Mutations of a nanobody against a Methylomonas AIG2 family protein

The target is an AIG2 family protein from Methylomonas.

Target sequence: MLDYLFVYGTLRKALDGSLHPYLNHAAEFIGNAGLPGKLYHIRDYPGAVLLAANSRPIVQGELYQLLRPRLLLQQLDDYEECGDHFPTPHEYQRRRVTVTLSDDTQAQAWAYIYQHSTLDLQEIHNGNYRRFLPKTHQNL

Starting nanobody, numbered sequentially rather than by an antibody scheme: QVQLVESGGALVQPGGSLRLSCAASGFTYPIDIMRWYRQAPGKEREWVAGMNVEGDYTSYEDSVKGRFTISRDDARNTVYLQMNSLKPEDTAVYYCNVKSLGSYWGQGTQVTVSS

Co-folded model of the target and the binder:
Amino acid sequence: MLDYLFVYGTLRKALDGSLHPYLNHAAEFIGNAGLPGKLYHIRDYPGAVLLAANSRPIVQGELYQLLRPRLLLQQLDDYEECGDHFPTPHEYQRRRVTVTLSDDTQAQAWAYIYQHSTLDLQEIHNGNYRRFLPKTHQNL
Amino acid sequence: QVQLVESGGALVQPGGSLRLSCAASGFTYPIDIMRWYRQAPGKEREWVAGMNVEGDYTSYEDSVKGRFTISRDDARNTVYLQMNSLKPEDTAVYYCNVKSLGSYWGQGTQVTVSS
Repeated sequence: MLDYLFVYGTLRKALDGSLHPYLNHAAEFIGNAGLPGKLYHIRDYPGAVLLAANSRPIVQGELYQLLRPRLLLQQLDDYEECGDHFPTPHEYQRRRVTVTLSDDTQAQAWAYIYQHSTLDLQEIHNGNYRRFLPKTHQNL
Repeated sequence: QVQLVESGGALVQPGGSLRLSCAASGFTYPIDIMRWYRQAPGKEREWVAGMNVEGDYTSYEDSVKGRFTISRDDARNTVYLQMNSLKPEDTAVYYCNVKSLGSYWGQGTQVTVSS
């Protein structure tokens, strides 16, 4: 089972560098990475859409290795409302993606990819959700 | 047993105000995002407002900006929606949604804005 996860939104580290509590004891931070795609602001959270695999990896995020991938991915599918018991069409789909690490190596990972129209959405042109992250996760 | 209980829905005249509450309990994992949605009869459910649990990031649907305010009471584990300058088009069932390594929904509370 693929045991890497790329996160680009609400599951990223806080601005003070603290790990999201859903990942803190469930995953190992591997490094910063990029995904070839475009990033949009969707109400109060982001969504990435994919571009061709050889496109510039504009969407900025974090790569994690999951300690118990089957368990955590089921819980994250529910968090994203794309588990099997949620009605279709889902807003996100968990997809296998290729991400590029800061040393230019590539890795396969799971990522949650936005499936709905982006025509009326604000694009985050630098691909970086950073300004919407909390200062700390310590109130969690 | 996760529980979300909305309250505060009522019949109100146009221009009036209401405060909705959503009491959250039974979560095993920390809450990270809290939201309000609404659904008018025969329409799809639409997002209204959201906040992170710290309260330093909030956002609103355009038609409610300046009229509605989302907030929380950390001590009571409760999220609020203060609704001012209510209009007939705000008539809907309002739902609380909470993210906590999963996605959880309340039963809804009815708001009716009518003369």

Every structure and binding effect described here is computed, and none is measured.

Judged against the starting design, which is the first baseline, S103H confers greatly diminished predicted binding. In CDR3 of the binder, S103 lies against the target's Y79 and E81 and forms a hydrogen bond to E81. The mutant cannot be placed reliably on the target, so its contacts are unknown. An imidazole ring may be too large for the space that the serine hydroxyl occupies.

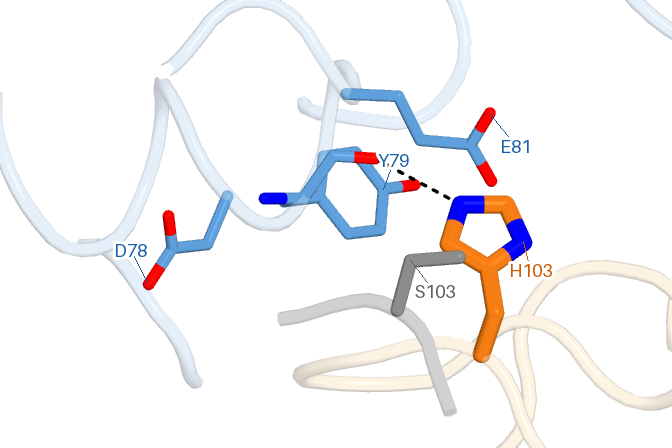
S103H near target residues D78, Y79 and E81, with the old side chain in gray, the new one in orange and the target's residues in blue. Here and below, any dashes link polar atoms that lie close in one sampled model; the text counts only contacts that most of the models share.

The predicted effect of S103I is also highly unfavorable, again without a dependable model of the complex. Isoleucine is branched and has no hydroxyl to offer the target's E81. With histidine, it suggests that neither polar nor apolar bulk can stand in for this serine.

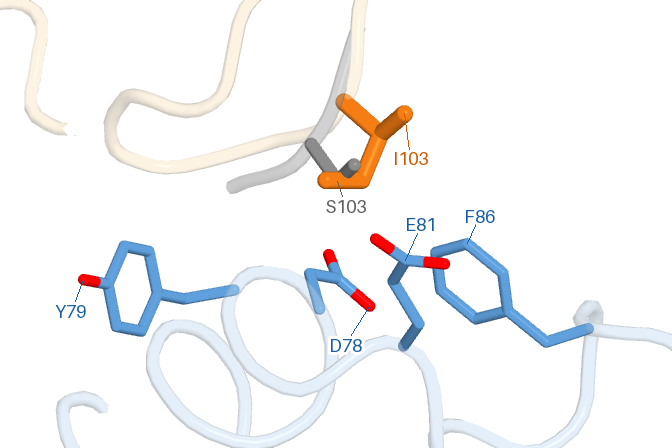
S103I with target residues D78, Y79, E81 and F86.

Under N97D, the interface is expected to become much weaker. The binder's N97, in CDR3, only grazes the target's E81, and the mutant has no well-defined binding mode. Aspartate is nearly the same shape as asparagine, so charge is the likelier cause: it would put one carboxylate close to another that already pairs with the binder's K99.

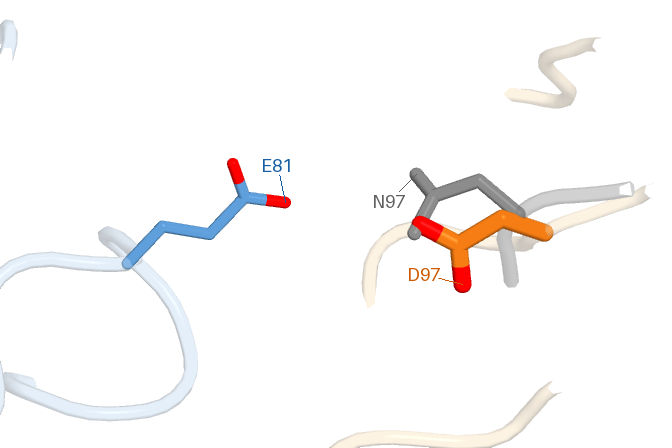
N97D beside target residue E81.

The D32R mutant shows a large loss in predicted affinity. D32, in CDR1 of the binder, forms hydrogen bonds with the target's H20, Y22 and Y79, and rests against these residues and L140. Its compact carboxylate is well suited to accepting hydrogen bonds from histidine and tyrosine. Arginine is long, positive and a donor, and probably cannot take over this role; the resulting complex is too uncertain to interpret.

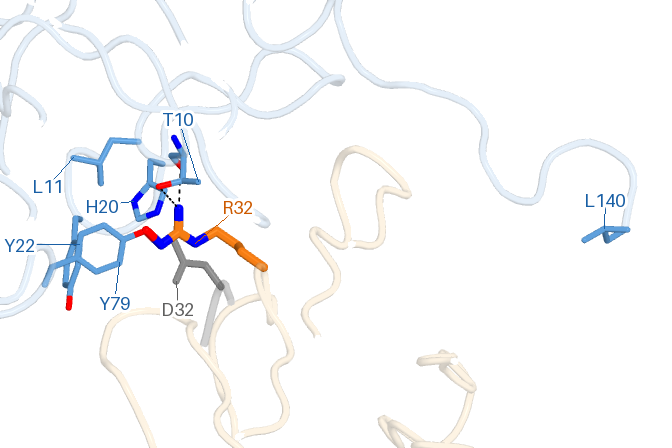
D32R among target residues T10, H20, Y22, Y79 and L140.

Relative to the baseline, R35K/Y57R is predicted to bind far less well. The binder's R35, in CDR1, forms a salt bridge with the target's D44 and lies along Y45, while Y57, in CDR2, touches the target's F132. Lysine keeps the charge but lacks the flat guanidinium group, and arginine at 57 replaces an aromatic contact with a charge. No trustworthy arrangement emerges, and the loss cannot be assigned to either mutation alone.

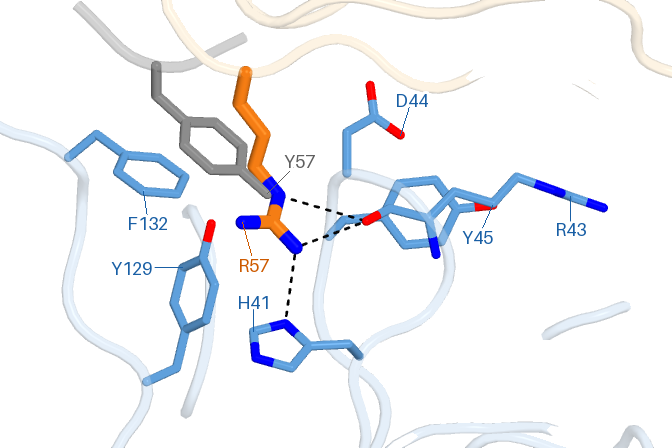
The Y57R mutation with target residues R43, D44, Y45, Y129 and F132.

For N52L, the computed effect is favorable. In CDR2 of the binder, N52 makes only slight contact with the target's P134, and leucine makes similarly slight contact with T10, D44 and Y129. The nanobody shifts as a whole: its Y29 meets the target's Y22, its D32 backbone gains a hydrogen bond to Y22, and its E54 reaches A14. In exchange, Y29 loses a hydrogen bond to the target's Q75, and P30 and D32 leave L140. The benefit may come from this reseating, since the leucine's own contacts hardly explain it. N52L is carried forward as the new baseline.

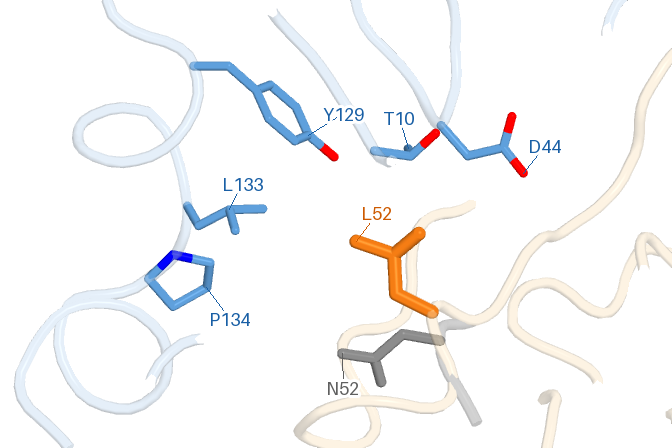
N52L with target residues T10, D44, Y129, L133 and P134.

With G50R/Y57I, the modelled interface becomes much weaker. Both positions are in CDR2 of the binder, where G50 sits at the edge of the target's D44 and Y57 now lies against L133 and P134. An arginine might seem a natural partner for D44, but the binder's R35 already pairs with it, and there may be little room where glycine stood. Isoleucine also removes the ring at 57. The mutant finds no reliable position on the target, and the two effects cannot be separated.

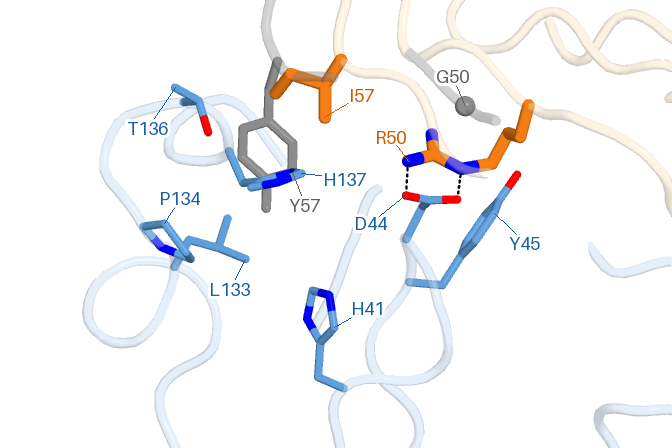
G50R/Y57I with target residues D44, Y45, L133 and P134.

E54V brings a large gain in predicted affinity. The binder's E54, in CDR2, touches the target's A14 and L15 and forms a hydrogen bond to the L15 backbone, whereas valine has no persistent contact. Elsewhere, the binder's I33 moves from the target's T10 to Y45, R35 leaves Y45, and D32 lies less closely against H20. These contacts do not readily explain the gain, although holding a charged group against apolar residues may have cost more than its hydrogen bond returned. The baseline becomes N52L/E54V.

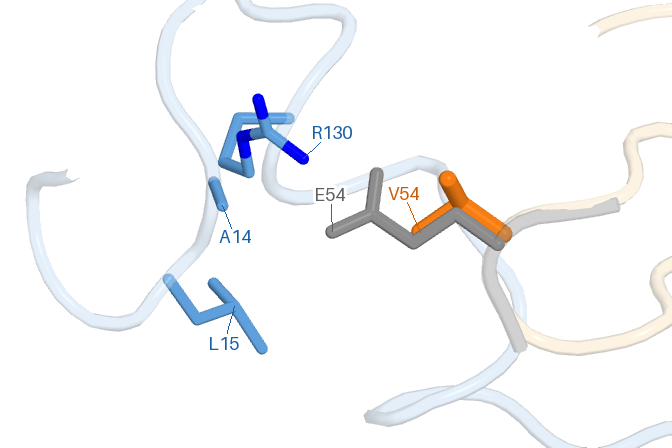
E54V near target residues A14, L15 and R130.

Against this baseline, G50H confers sharply reduced predicted binding. Glycine at this binder position just reaches the target's D44, and histidine only brushes D44 and Y45, but the neighboring residues are disturbed. The binder's I33 loses Y45, its framework residue W47 loses a hydrogen bond to D44, and its R35 no longer lies against D44, gaining a salt bridge with E81. The ring appears to crowd this patch. Such crowding would also fit the earlier mutant containing G50R.

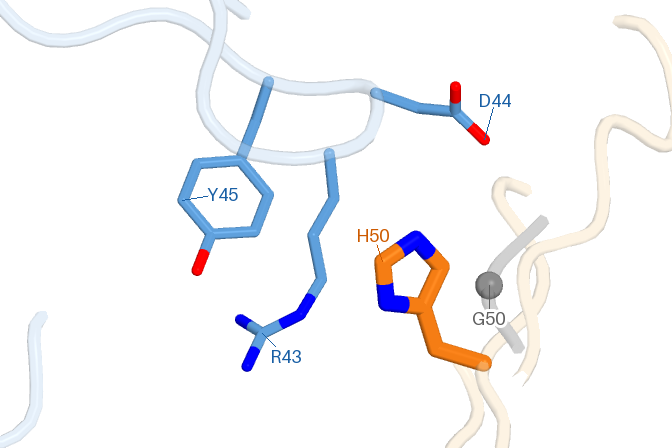
G50H with target residues R43, D44 and Y45.

The computed effect of K99G is strongly unfavorable. K99, in CDR3 of the binder, forms a salt bridge with the target's E81, lies along Y79 and forms a hydrogen bond to the Y79 backbone, while its own backbone bonds to Y22. Glycine removes both the charge and the aliphatic stem, and may loosen the loop as well. Any of these could be why the mutant has no dependable binding mode.

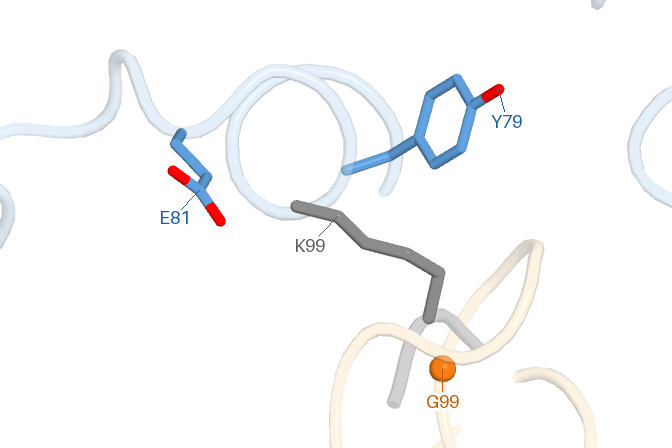
K99G with target residues Y79 and E81.

Under D32L, the interface is predicted to weaken greatly, and the complex is left poorly defined. In the baseline, the binder's D32 still forms hydrogen bonds to the target's H20, Y22 and Y79. Leucine has a similar branched outline but no polar side-chain atoms, which suggests that filling the space is not enough.

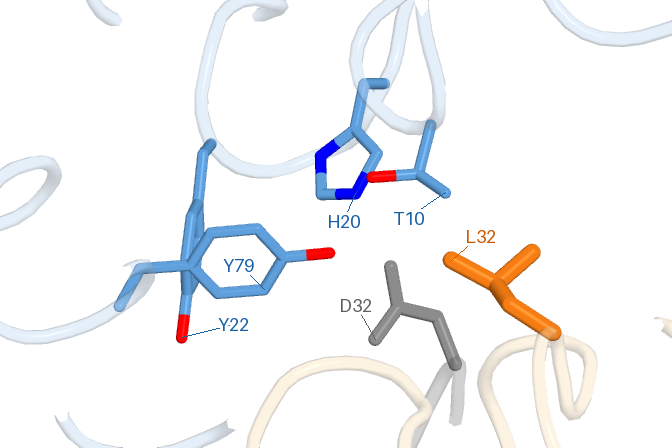
D32L among target residues T10, H20, Y22 and Y79.

The double mutant D32L/G55L likewise suffers a large loss in predicted affinity. The binder's G55, in CDR2, has no lasting contact with the target, and a leucine there does not restore a credible complex. Because D32L alone is so damaging, this mutant says little about position 55.

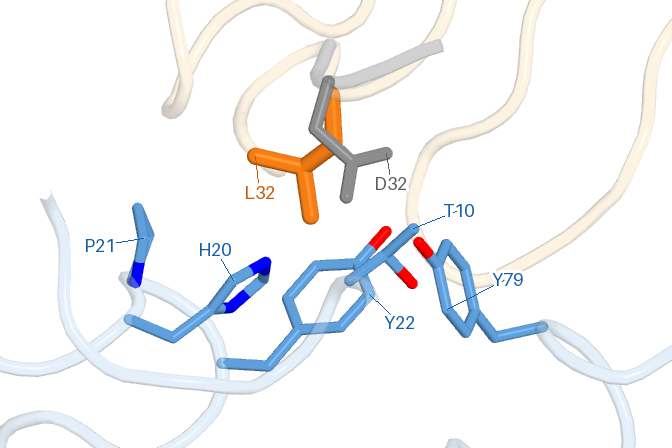
The D32L mutation of the double mutant, with target residues H20, P21, Y22 and Y79.

Compared with the baseline, D32G is expected to bind far more weakly, and its placement is again uncertain. Glycine cannot crowd the target's H20, Y22 or Y79, so excess bulk is not a general explanation at this binder position. What arginine, leucine and glycine share is the absence of the carboxylate, and its hydrogen bonds are probably what matters.

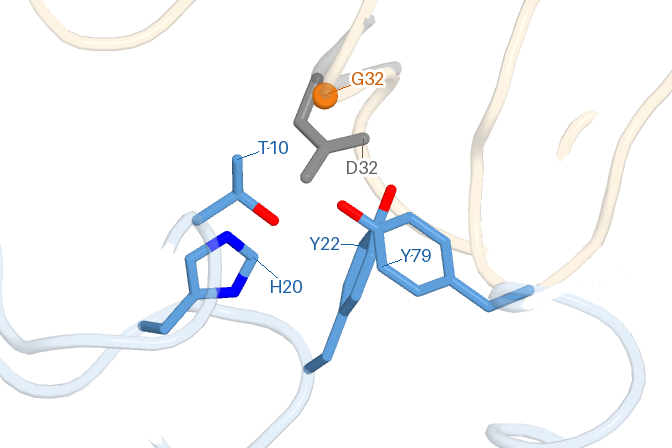
D32G with target residues T10, H20, Y22 and Y79.

For G55A/Y57S, the predicted effect is favorable. Contact with the target's P134 passes from one CDR2 residue of the binder to another: Y57 touches it and serine does not, while the new alanine touches it where G55 did not. The binder's V54 also comes to rest on P134 and L140, and its P30 regains L140. Small apolar groups thus seem to let the loop settle against the target's C-terminal stretch, although neither mutation can take the credit alone. Both are kept, making the baseline N52L/E54V/G55A/Y57S.

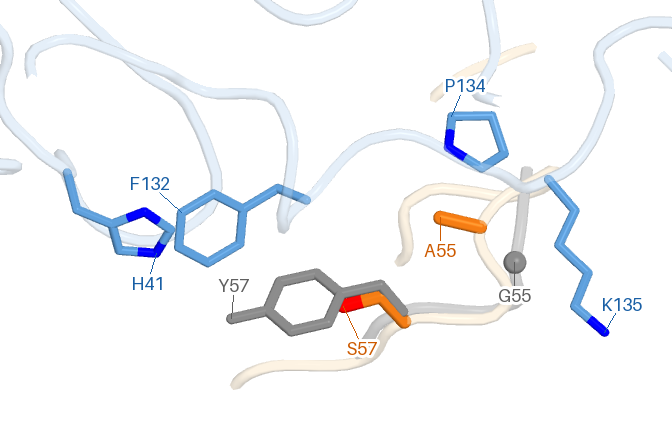
G55A/Y57S with target residues H41, F132, P134 and K135.

With P30Y, the interface is computed to become much weaker. The binder's P30, in CDR1, sits against the target's P21 and L140, with a backbone hydrogen bond to Y22. Tyrosine keeps P21 and the hydrogen bond but loses L140, and the nanobody shifts. Its V54 moves from P134 and L140 to A14 and H20, and its I33 from Y45 to T10. The compact, rigid proline probably supports a seating that the larger ring cannot.

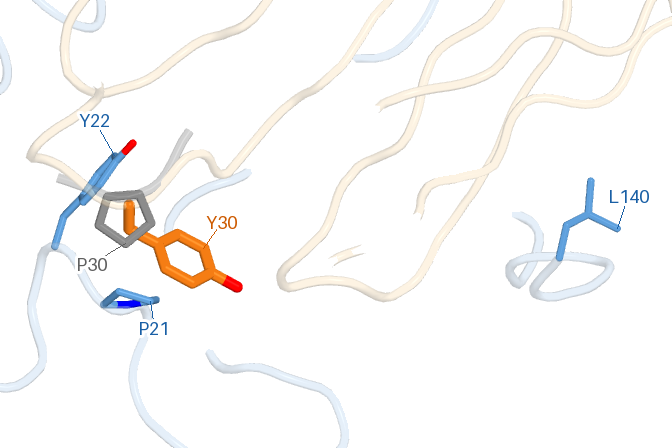
P30Y with target residues P21, Y22 and L140.

The A55M mutant shows a steep drop in predicted affinity. The binder's alanine meets the target's P134, whereas methionine meets L133 and the nanobody is displaced. The binder's I33 and L52 gain contact with T10, and L52 with L133, but P30 loses L140, and D32 loses a hydrogen bond to Y22 and its close fit against Y79. The longer side chain appears to buy peripheral contacts at the expense of the central ones.

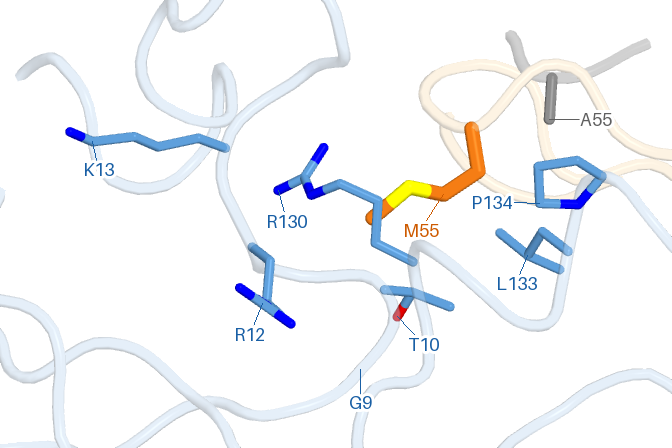
A55M with target residues T10, R130, L133 and P134.

Judged against the baseline, L101F confers much poorer predicted binding. L101, in CDR3 of the binder, lies among the target's Y22 and the helical residues L72, Q75 and L76, with a backbone hydrogen bond to Y22. Phenylalanine keeps all of these, so the local contacts do not account for the result. The losses lie elsewhere, between the binder's P30 and L140, its V54 and P134, and in a hydrogen bond from its D32 to Y22. The larger ring may hold the nanobody slightly out of place.

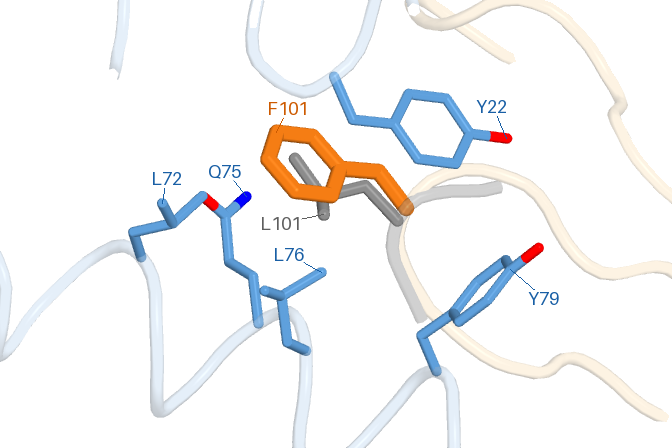
L101F with target residues Y22, L72, Q75, L76 and Y79.

The modelled effect of S103Q is highly unfavorable, with no reliable structure for the complex. Glutamine could in principle replace the hydrogen bond from the binder's serine to the target's E81, but it is considerably longer. Histidine, isoleucine and glutamine differ in chemistry and are all larger than serine, which points to limited room beside the target's Y79 and E81.

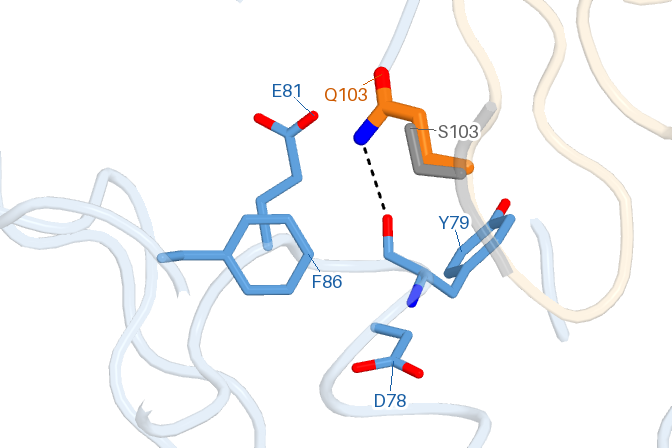
S103Q with target residues D78, Y79, E81 and F86.

The best design overall is N52L/E54V/G55A/Y57S, with all its mutations in CDR2. It is predicted to bind far better than the starting nanobody, and its interface is modelled with confidence.

Final sequence: QVQLVESGGALVQPGGSLRLSCAASGFTYPIDIMRWYRQAPGKEREWVAGMLVVADSTSYEDSVKGRFTISRDDARNTVYLQMNSLKPEDTAVYYCNVKSLGSYWGQGTQVTVSS

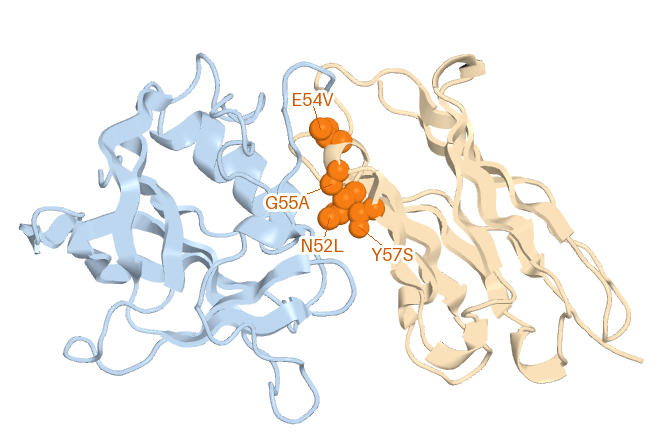
The whole final complex, with the target in pale blue, the binder in pale orange and the side chains that differ from the start as orange spheres.

The predictions favor a binder that keeps a precise polar core. The target's H20, Y22 and Y79 call for the short carboxylate of D32. Its E81 is served by the positive K99, the small hydroxyl of S103 and a hydrogen bond from the framework W105, with a neutral residue preferred nearby at 97. Its D44 pairs with the binder's R35 and W47, and its Y45 with I33, although these binder residues are not tested individually.

Around this core, the predictions favor apolar side chains of modest size: leucine at 101 against the target's Y22, L72, Q75 and L76, proline at 30 against P21 and L140, and valine at 54 and alanine at 55 against P134. Leucine is preferred to asparagine at 52, and serine at 57 does well in combination with A55. The changes to avoid are removal of the D32 or K99 side chain, an acidic residue at 54 or 97, and added bulk at 30, 50, 55, 101 or 103, since here a larger side chain tends to unsettle contacts elsewhere in the interface.